# Mutational analysis of an antibody Fv designed against a YdhG-like protein

The target was a YdhG-like domain-containing protein from Pseudomonadota: MTSQRIHDLLSDIRLTSETHFQLVSQLRALIQTTVPGATDEVKYGGFLFSADGVPFCGVFAYSAHVSLEFGHGAAMPDPHHVLQGSGKLRRHIKLSSVDDIAHQHVALYIPLALEAARRA

The starting binder was an antibody Fv: VH: QITLKESGPTLVKPTQTLTLTCTVSGFSVKEYDINWIRQPPGKALEWLGVIWDDGYTAYNAAFMSRLTITKDNSKNQVVLTMNNMDPVDTATYYCARDIDLGFFIGLDYWGQGTLVTVSS VL: DIQMTQSPSSLSASVGDRVTITCKASQDSYFPIAWYQQKPGKAPKLLIYDNYKRHTGVPDRFSGSGYGTDFTFTISSLQPEDIATYFCQQIRKDSSTFGQGTKLEIK

Backbone model:
Amino acid sequence: MTSQRIHDLLSDIRLTSETHFQLVSQLRALIQTTVPGATDEVKYGGFLFSADGVPFCGVFAYSAHVSLEFGHGAAMPDPHHVLQGSGKLRRHIKLSSVDDIAHQHVALYIPLALEAARRA
Amino acid sequence: QITLKESGPTLVKPTQTLTLTCTVSGFSVKEYDINWIRQPPGKALEWLGVIWDDGYTAYNAAFMSRLTITKDNSKNQVVLTMNNMDPVDTATYYCARDIDLGFFIGLDYWGQGTLVTVSS
Amino acid sequence: DIQMTQSPSSLSASVGDRVTITCKASQDSYFPIAWYQQKPGKAPKLLIYDNYKRHTGVPDRFSGSGYGTDFTFTISSLQPEDIATYFCQQIRKDSSTFGQGTKLEIK
């Protein structure tokens, strides 16, 4: 069940890092608030978000940080110069604490990620 | 044509440091993640670690105390350094790149490998 | 840590046979599975990624399936050139574990 896998992955993240758990939980809430109707599922070791069947970003807890990943990041505007990565498609924002959500302007980038994914 | 090639010493004495260089062509190490994998003769593949396009590194916990991966984007090279070699570290060492298809992951191109023998 | 256990460790089959290899993870890691073919003296070759997707140029007789902890790799009609060792891999951008391999031979 998709909701059980979400619960299980959140629990596993919390077991290894309370900071990563809080960060992932706040990112998930922010994405769903910013894109009403966004759904998530456990994929690729993290949480993949879609709107109307179009995947537009993912949240991944790695050992040293949490990453907000954009599969079409190369096509996104980057007004605050916070996008990392230089691959042909992927970009990401690395986050180490809850404060980074505001400092990296994450709320602004979520709609940009959705628009880039829909145009792809 | 996409290629990766491992180069370095083929014979190392116990306790010495191994340095291997992966030189790539047909793509840029600034755009793709590069993984290191080894295979002892007649045995299974062992994942050693990865360096991301942006320079982030992650390592197999069994090796992380003696393993360093670095890269030089201008030379299109990734370097594996492994300290305190032991005869059990005798293996063929490979570098491989991660697929860049949005969120999908897999090692789509591998080098031919280089056998490193650790003996007195 | 996640352990990947392949079954069987070796296998003999005839040309035209359906061959099935399984990988079992010790727990659900939420990582996708990739499958590789390795011929003697050669580097591994990616066949299947994301549990079931065939890599470019991989013949249709190769397929993958599975979810959670139980994964299956199938060759629908074995060909002579399929003699190799096959490996499963759980992989994410910062972590990976290989199975111990399955050596496939032709009778």

Binder residues carry the prefix H: or L: for the heavy or light chain, and target residues have no prefix. Numbering is sequential along each chain. All structures and binding outcomes were computed rather than measured.

The site spanned strands, loops and a helix. In the starting model, H:Asp98 and H:Asp100 of CDR-H3 formed salt bridges with the loop residue Arg90, while H:Phe103 lay against a surface including Leu48, Cys57, Phe70 and Gly71. CDR-H2 reached Ser86, Gly87 and Lys94. CDR-L1 met the helix bearing Arg5 and Asp12 and the loop at Tyr44 and Gly45, and CDR-L3 rested on Tyr62. Each variant was made from the working design, the best one up to that point, and compared with it.

(1) L:Lys93Val was predicted to destabilize the complex greatly. The CDR-L3 lysine had rested on Tyr62, near the like charge of Arg90. Valine kept the Tyr62 contact and removed that repulsion, but H:Trp52 lost its packing with His65 and Lys94. The length or charge of lysine may have mattered more than its direct contacts suggested.

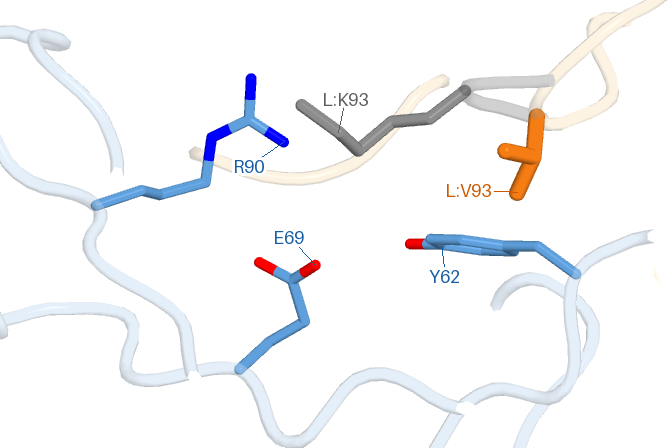
L:Lys93Val, with the old side chain in gray, the new one in orange, and target residues Tyr62, Glu69 and Arg90 in blue. The close-ups each come from a single predicted structure, whose polar contacts are dashed; the text goes by what most predictions agree on, which may be fewer bonds.

(2) L:Asp94Trp, also in CDR-L3, was predicted to destabilize the complex. Both side chains lay against Tyr62, but with tryptophan present, H:Trp52 lost contact with Tyr62 and His65. The bulky ring may have disturbed a surface shared by the two chains.

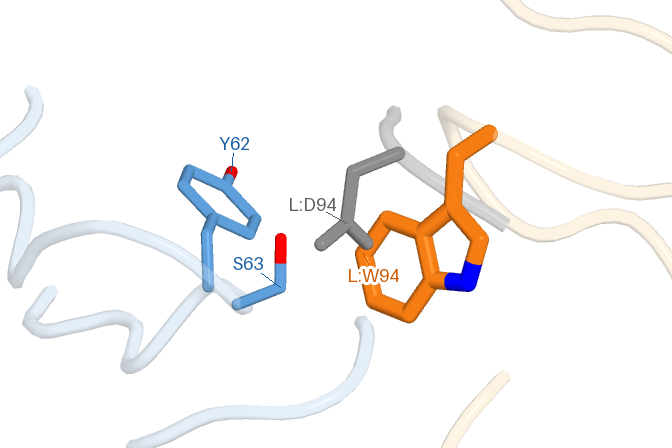
L:Asp94Trp beside Tyr62 and Ser63.

(3) L:Lys93Arg was predicted to stabilize the complex and entered the working design. Arginine kept the Tyr62 contact and added packing against Arg90, although the backbone of H:Ile99 lost its hydrogen bond to that residue. Flat guanidinium groups can stack despite their like charges, which may explain the gain.

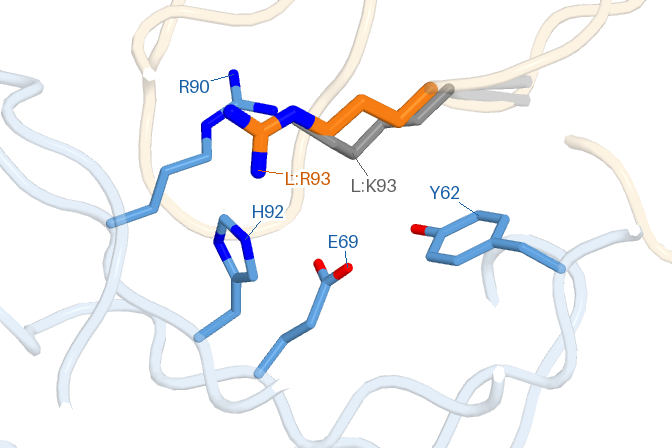
L:Lys93Arg among Tyr62, Glu69, Arg90 and His92.

(4) For H:Ile105Tyr in CDR-H3, the prediction was a less stable complex. Isoleucine had only grazed Arg90, whereas tyrosine packed against it and hydrogen-bonded to both Arg90 and Glu69. However, the salt bridge from H:Asp98 to Arg90 disappeared, as did packing between L:Arg92 and Gly45. The new bonds apparently did not repay these losses.

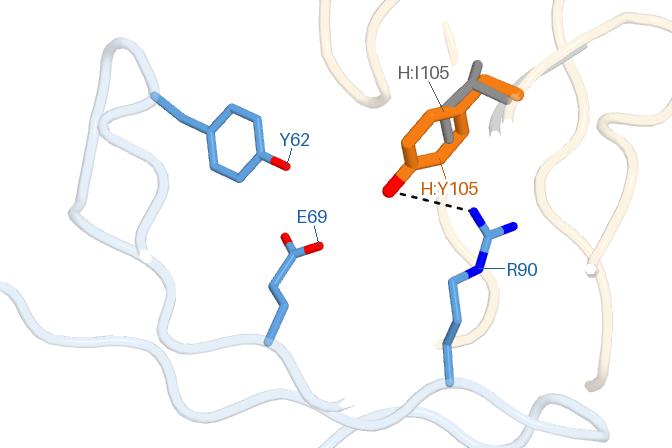
H:Ile105Tyr with Tyr62, Glu69 and Arg90.

(5) H:Phe103Leu was predicted to destabilize the complex. The CDR-H3 ring had covered Tyr44, Leu48, Cys57, Phe60 and Glu69 through Gly71, of which leucine reached only Tyr44 and Glu69. Poorer coverage of this largely nonpolar surface probably outweighed a new salt bridge between L:Arg93 and Glu69.

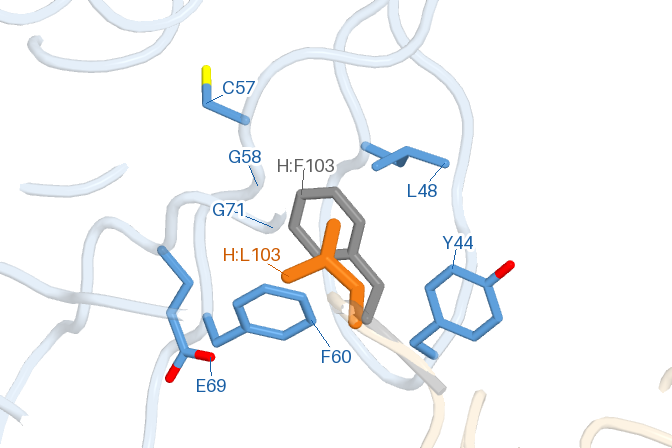
H:Phe103Leu with Tyr44, Leu48, Cys57, Gly58, Phe60, Glu69 and Gly71.

(6) L:Pro32Glu in CDR-L1 stabilized the complex in the prediction and was carried forward with L:Lys93Arg. Proline had simply rested on Tyr44. Glutamate kept that contact, hydrogen-bonded to the Tyr44 backbone and packed against Lys43, whose positive charge plausibly suited an acid. Elsewhere, H:Glu31 and H:Tyr32 gained contacts with Lys88 while some other heavy-chain packing was lost, so the benefit may not have been wholly local.

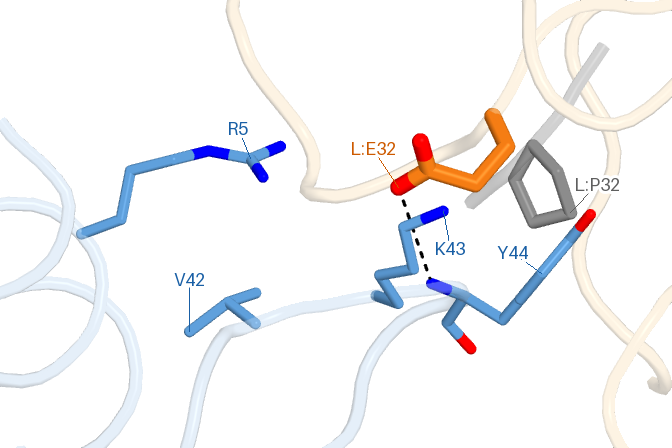
L:Pro32Glu with Arg5, Val42, Lys43 and Tyr44.

(7) H:Trp52Arg in CDR-H2 left predicted stability about the same and was not kept. Arginine lay against Tyr62 as tryptophan had, and added a hydrogen bond to it. This contact did not appear to require an aromatic ring.

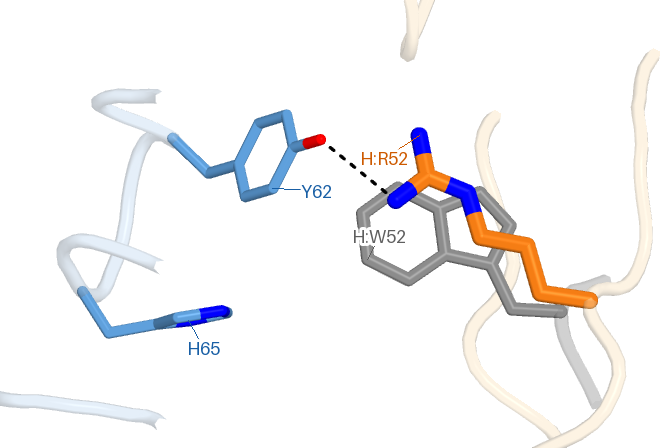
H:Trp52Arg beside Tyr62 and His65.

(8) H:Tyr56Phe made little difference to the computed stability. The CDR-H2 tyrosine only brushed Tyr62, Ser63 and His65, and phenylalanine had no consistent contact with the target. The hydroxyl group had presumably contributed little.

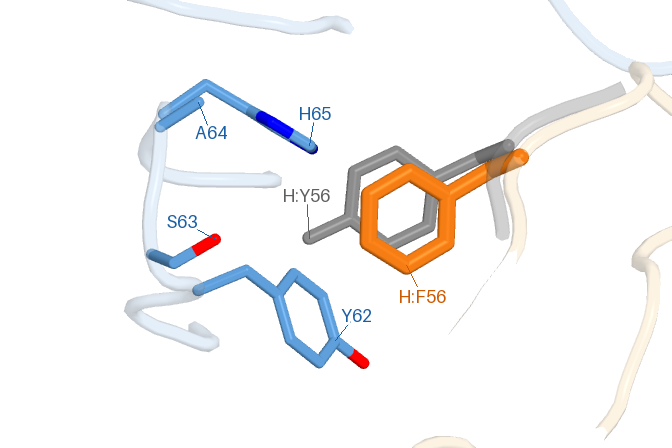
H:Tyr56Phe near Tyr62, Ser63, Ala64 and His65.

(9) H:Asp53Lys was predicted to destabilize the complex severely. The CDR-H2 aspartate had packed against Ser86 and Gly87 and hydrogen-bonded to their backbone, whereas lysine made only glancing contact. H:Lys30, H:Glu31 and H:Tyr32 also lost contacts with this loop. A short carboxylate can accept hydrogen bonds from backbone amides and lysine cannot, so the mutation probably removed an anchor on which nearby contacts depended.

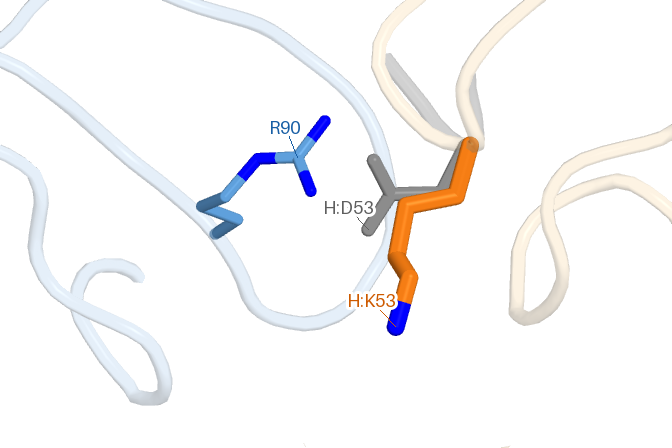
H:Asp53Lys near Arg90, with the previous binder superimposed on the new pose.

(10) H:Tyr32Phe in CDR-H1 was predicted to be roughly neutral. Either ring packed against Lys88, suggesting that the contact did not rely on the hydroxyl group.

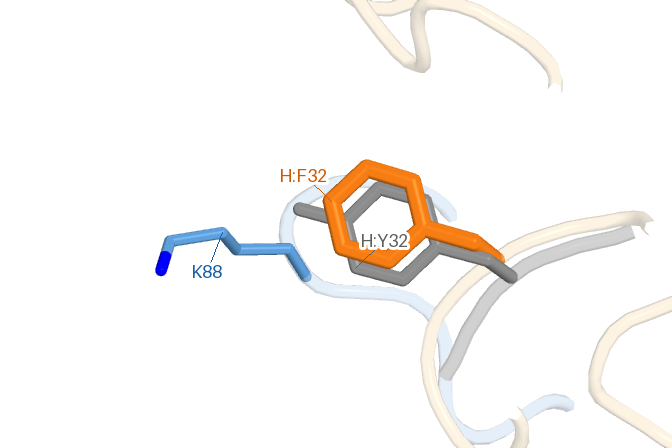
H:Tyr32Phe beside Lys88.

(11) With H:Tyr56His, the modelled complex was about as stable as before. Histidine replaced the marginal contacts of tyrosine with a hydrogen bond to Lys94. At the edge of an interface, such a bond may be worth little more than the bonds to water that it displaces.

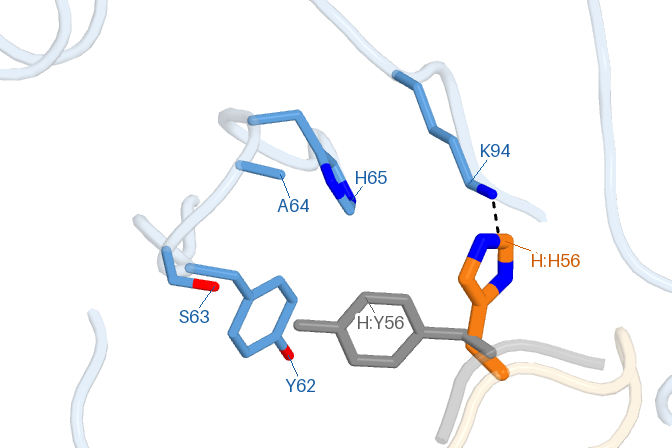
H:Tyr56His with Tyr62, Ser63, Ala64, His65 and Lys94.

(12) H:Phe103Met left predicted stability essentially unchanged. Methionine retained Leu48 and Gly71 but gave up the ring's packing with Pro55 through Cys57, Glu69 and Phe70. Its flexible, unbranched chain may have fitted where leucine had not, although the two were tested in different working designs. The contacts did not fully explain this tolerance.

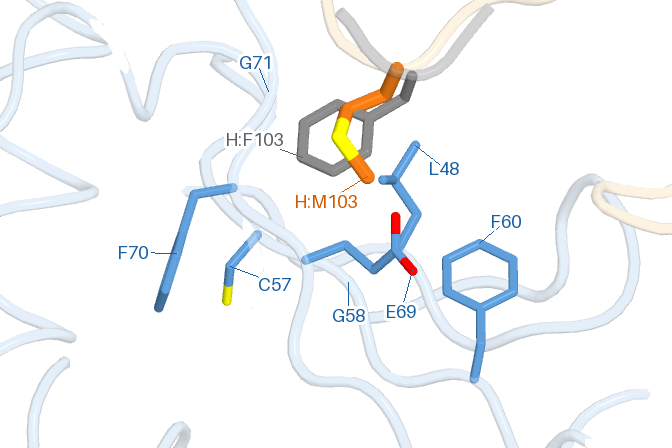
H:Phe103Met with Leu48, Cys57, Gly58, Phe60, Glu69, Phe70 and Gly71.

(13) A large destabilization was predicted for L:Arg93Asp. In the working design, the arginine now formed a salt bridge with Glu69 while remaining near Arg90. The variant could not be placed reliably on the target, so its contacts were unknown. Loss of the bridge and repulsion from Glu69 offered a plausible explanation, consistent with lysine and arginine both outperforming valine.

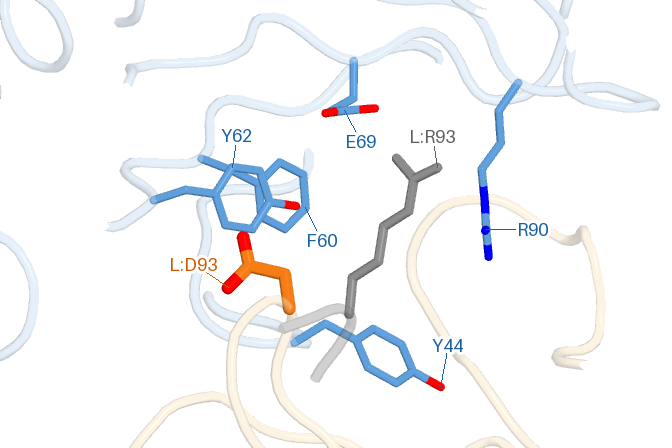
L:Arg93Asp overlaid on the earlier design's pose, with Tyr44, Phe60, Tyr62, Glu69 and Arg90.

(14) H:Lys30Thr in CDR-H1 had no clear effect on predicted stability. Threonine lost the lysine's packing against Ser86 but preserved the hydrogen bond to it. Because that bond came from the binder's backbone, the side chain probably mattered little.

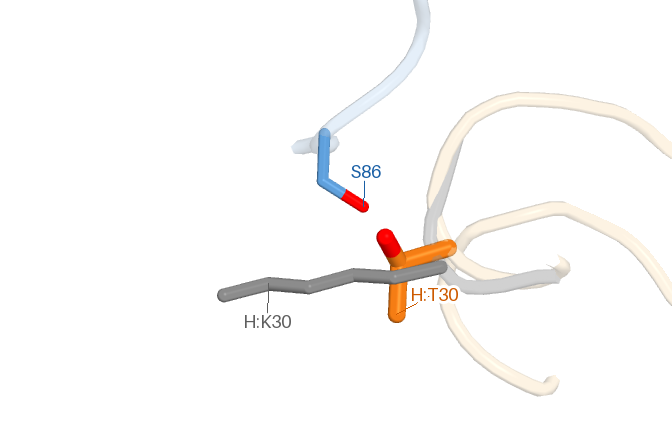
H:Lys30Thr next to Ser86.

(15) H:Asp98Arg was predicted to destabilize the complex. A CDR-H3 salt bridge to Arg90 gave way to a close approach of positive charges. H:Asp100 also lost its bridge to Arg90, and CDR-H1 lost contacts with Lys88. Added packing by H:Phe103 and H:Phe104 apparently could not offset the disruption of this acidic cluster.

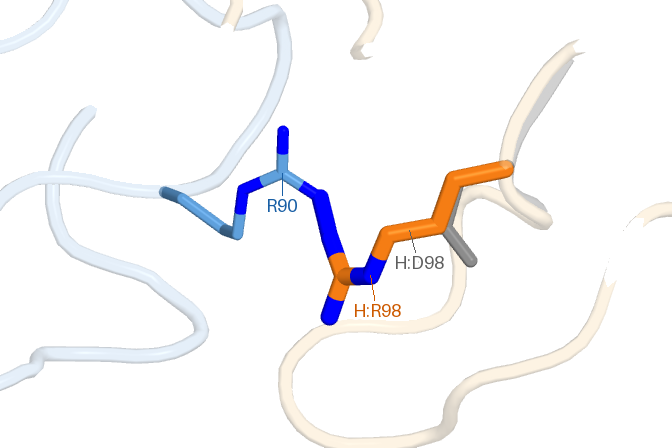
H:Asp98Arg beside Arg90.

(16) H:Gly102Ser in CDR-H3 was computed to be about neutral. The backbone hydrogen bond to Arg90 persisted, H:Asp54 gained packing with His92, and H:Asp33 lost a salt bridge to Arg90. There seemed to be room for a small side chain, but no net benefit from it.

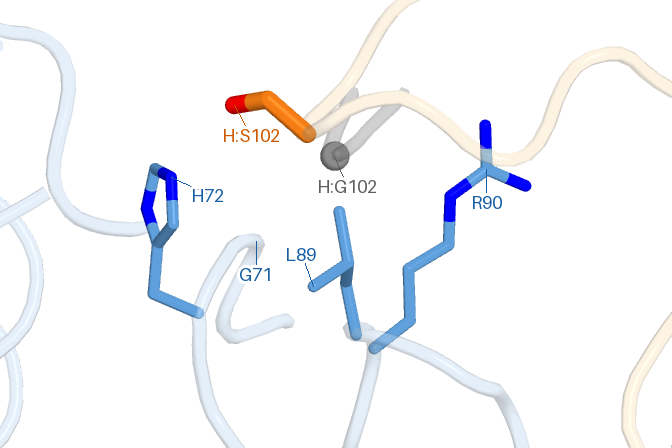
H:Gly102Ser among Gly71, His72, Leu89 and Arg90.

The best design was L:Pro32Glu + L:Lys93Arg, which had a confidently modelled interface and was predicted to form a more stable complex than the starting Fv. None of the neutral mutations was retained.

Its sequence was: VH: QITLKESGPTLVKPTQTLTLTCTVSGFSVKEYDINWIRQPPGKALEWLGVIWDDGYTAYNAAFMSRLTITKDNSKNQVVLTMNNMDPVDTATYYCARDIDLGFFIGLDYWGQGTLVTVSS VL: DIQMTQSPSSLSASVGDRVTITCKASQDSYFEIAWYQQKPGKAPKLLIYDNYKRHTGVPDRFSGSGYGTDFTFTISSLQPEDIATYFCQQIRRDSSTFGQGTKLEIK

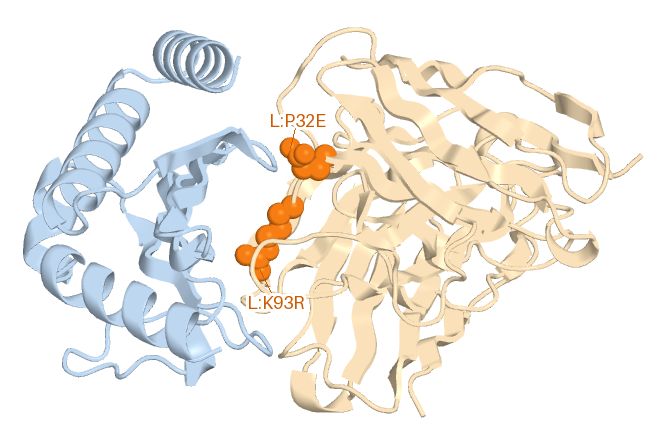
The final complex, with the target in pale blue, the binder in pale orange, and the side chains of L:Glu32 and L:Arg93 as orange spheres.

Overall, the predictions favored a binder that surrounded Arg90 with acids, here H:Asp33, H:Asp98 and H:Asp100, and held the Ser86 and Gly87 backbone with a short acceptor, H:Asp53. They also favored a long, positive side chain near Glu69, best supplied by L:Arg93, and L:Glu32 beside Lys43 and Tyr44. The surface around Leu48 and Gly71 was served by phenylalanine or methionine at H:103, and less well by leucine. L:Tyr30 made broad contact with the helix and adjoining loop, but its importance was not tested.

The mutations tried at H:30, H:32, H:52, H:56 and H:102 were tolerated without predicted gain. The changes to avoid, according to the predictions, were positive charge at H:53 or H:98, a short nonpolar or acidic residue at L:93, tryptophan at L:94 and tyrosine at H:105. New hydrogen bonds alone were a poor guide to predicted stability, particularly when an existing salt bridge to Arg90 was lost.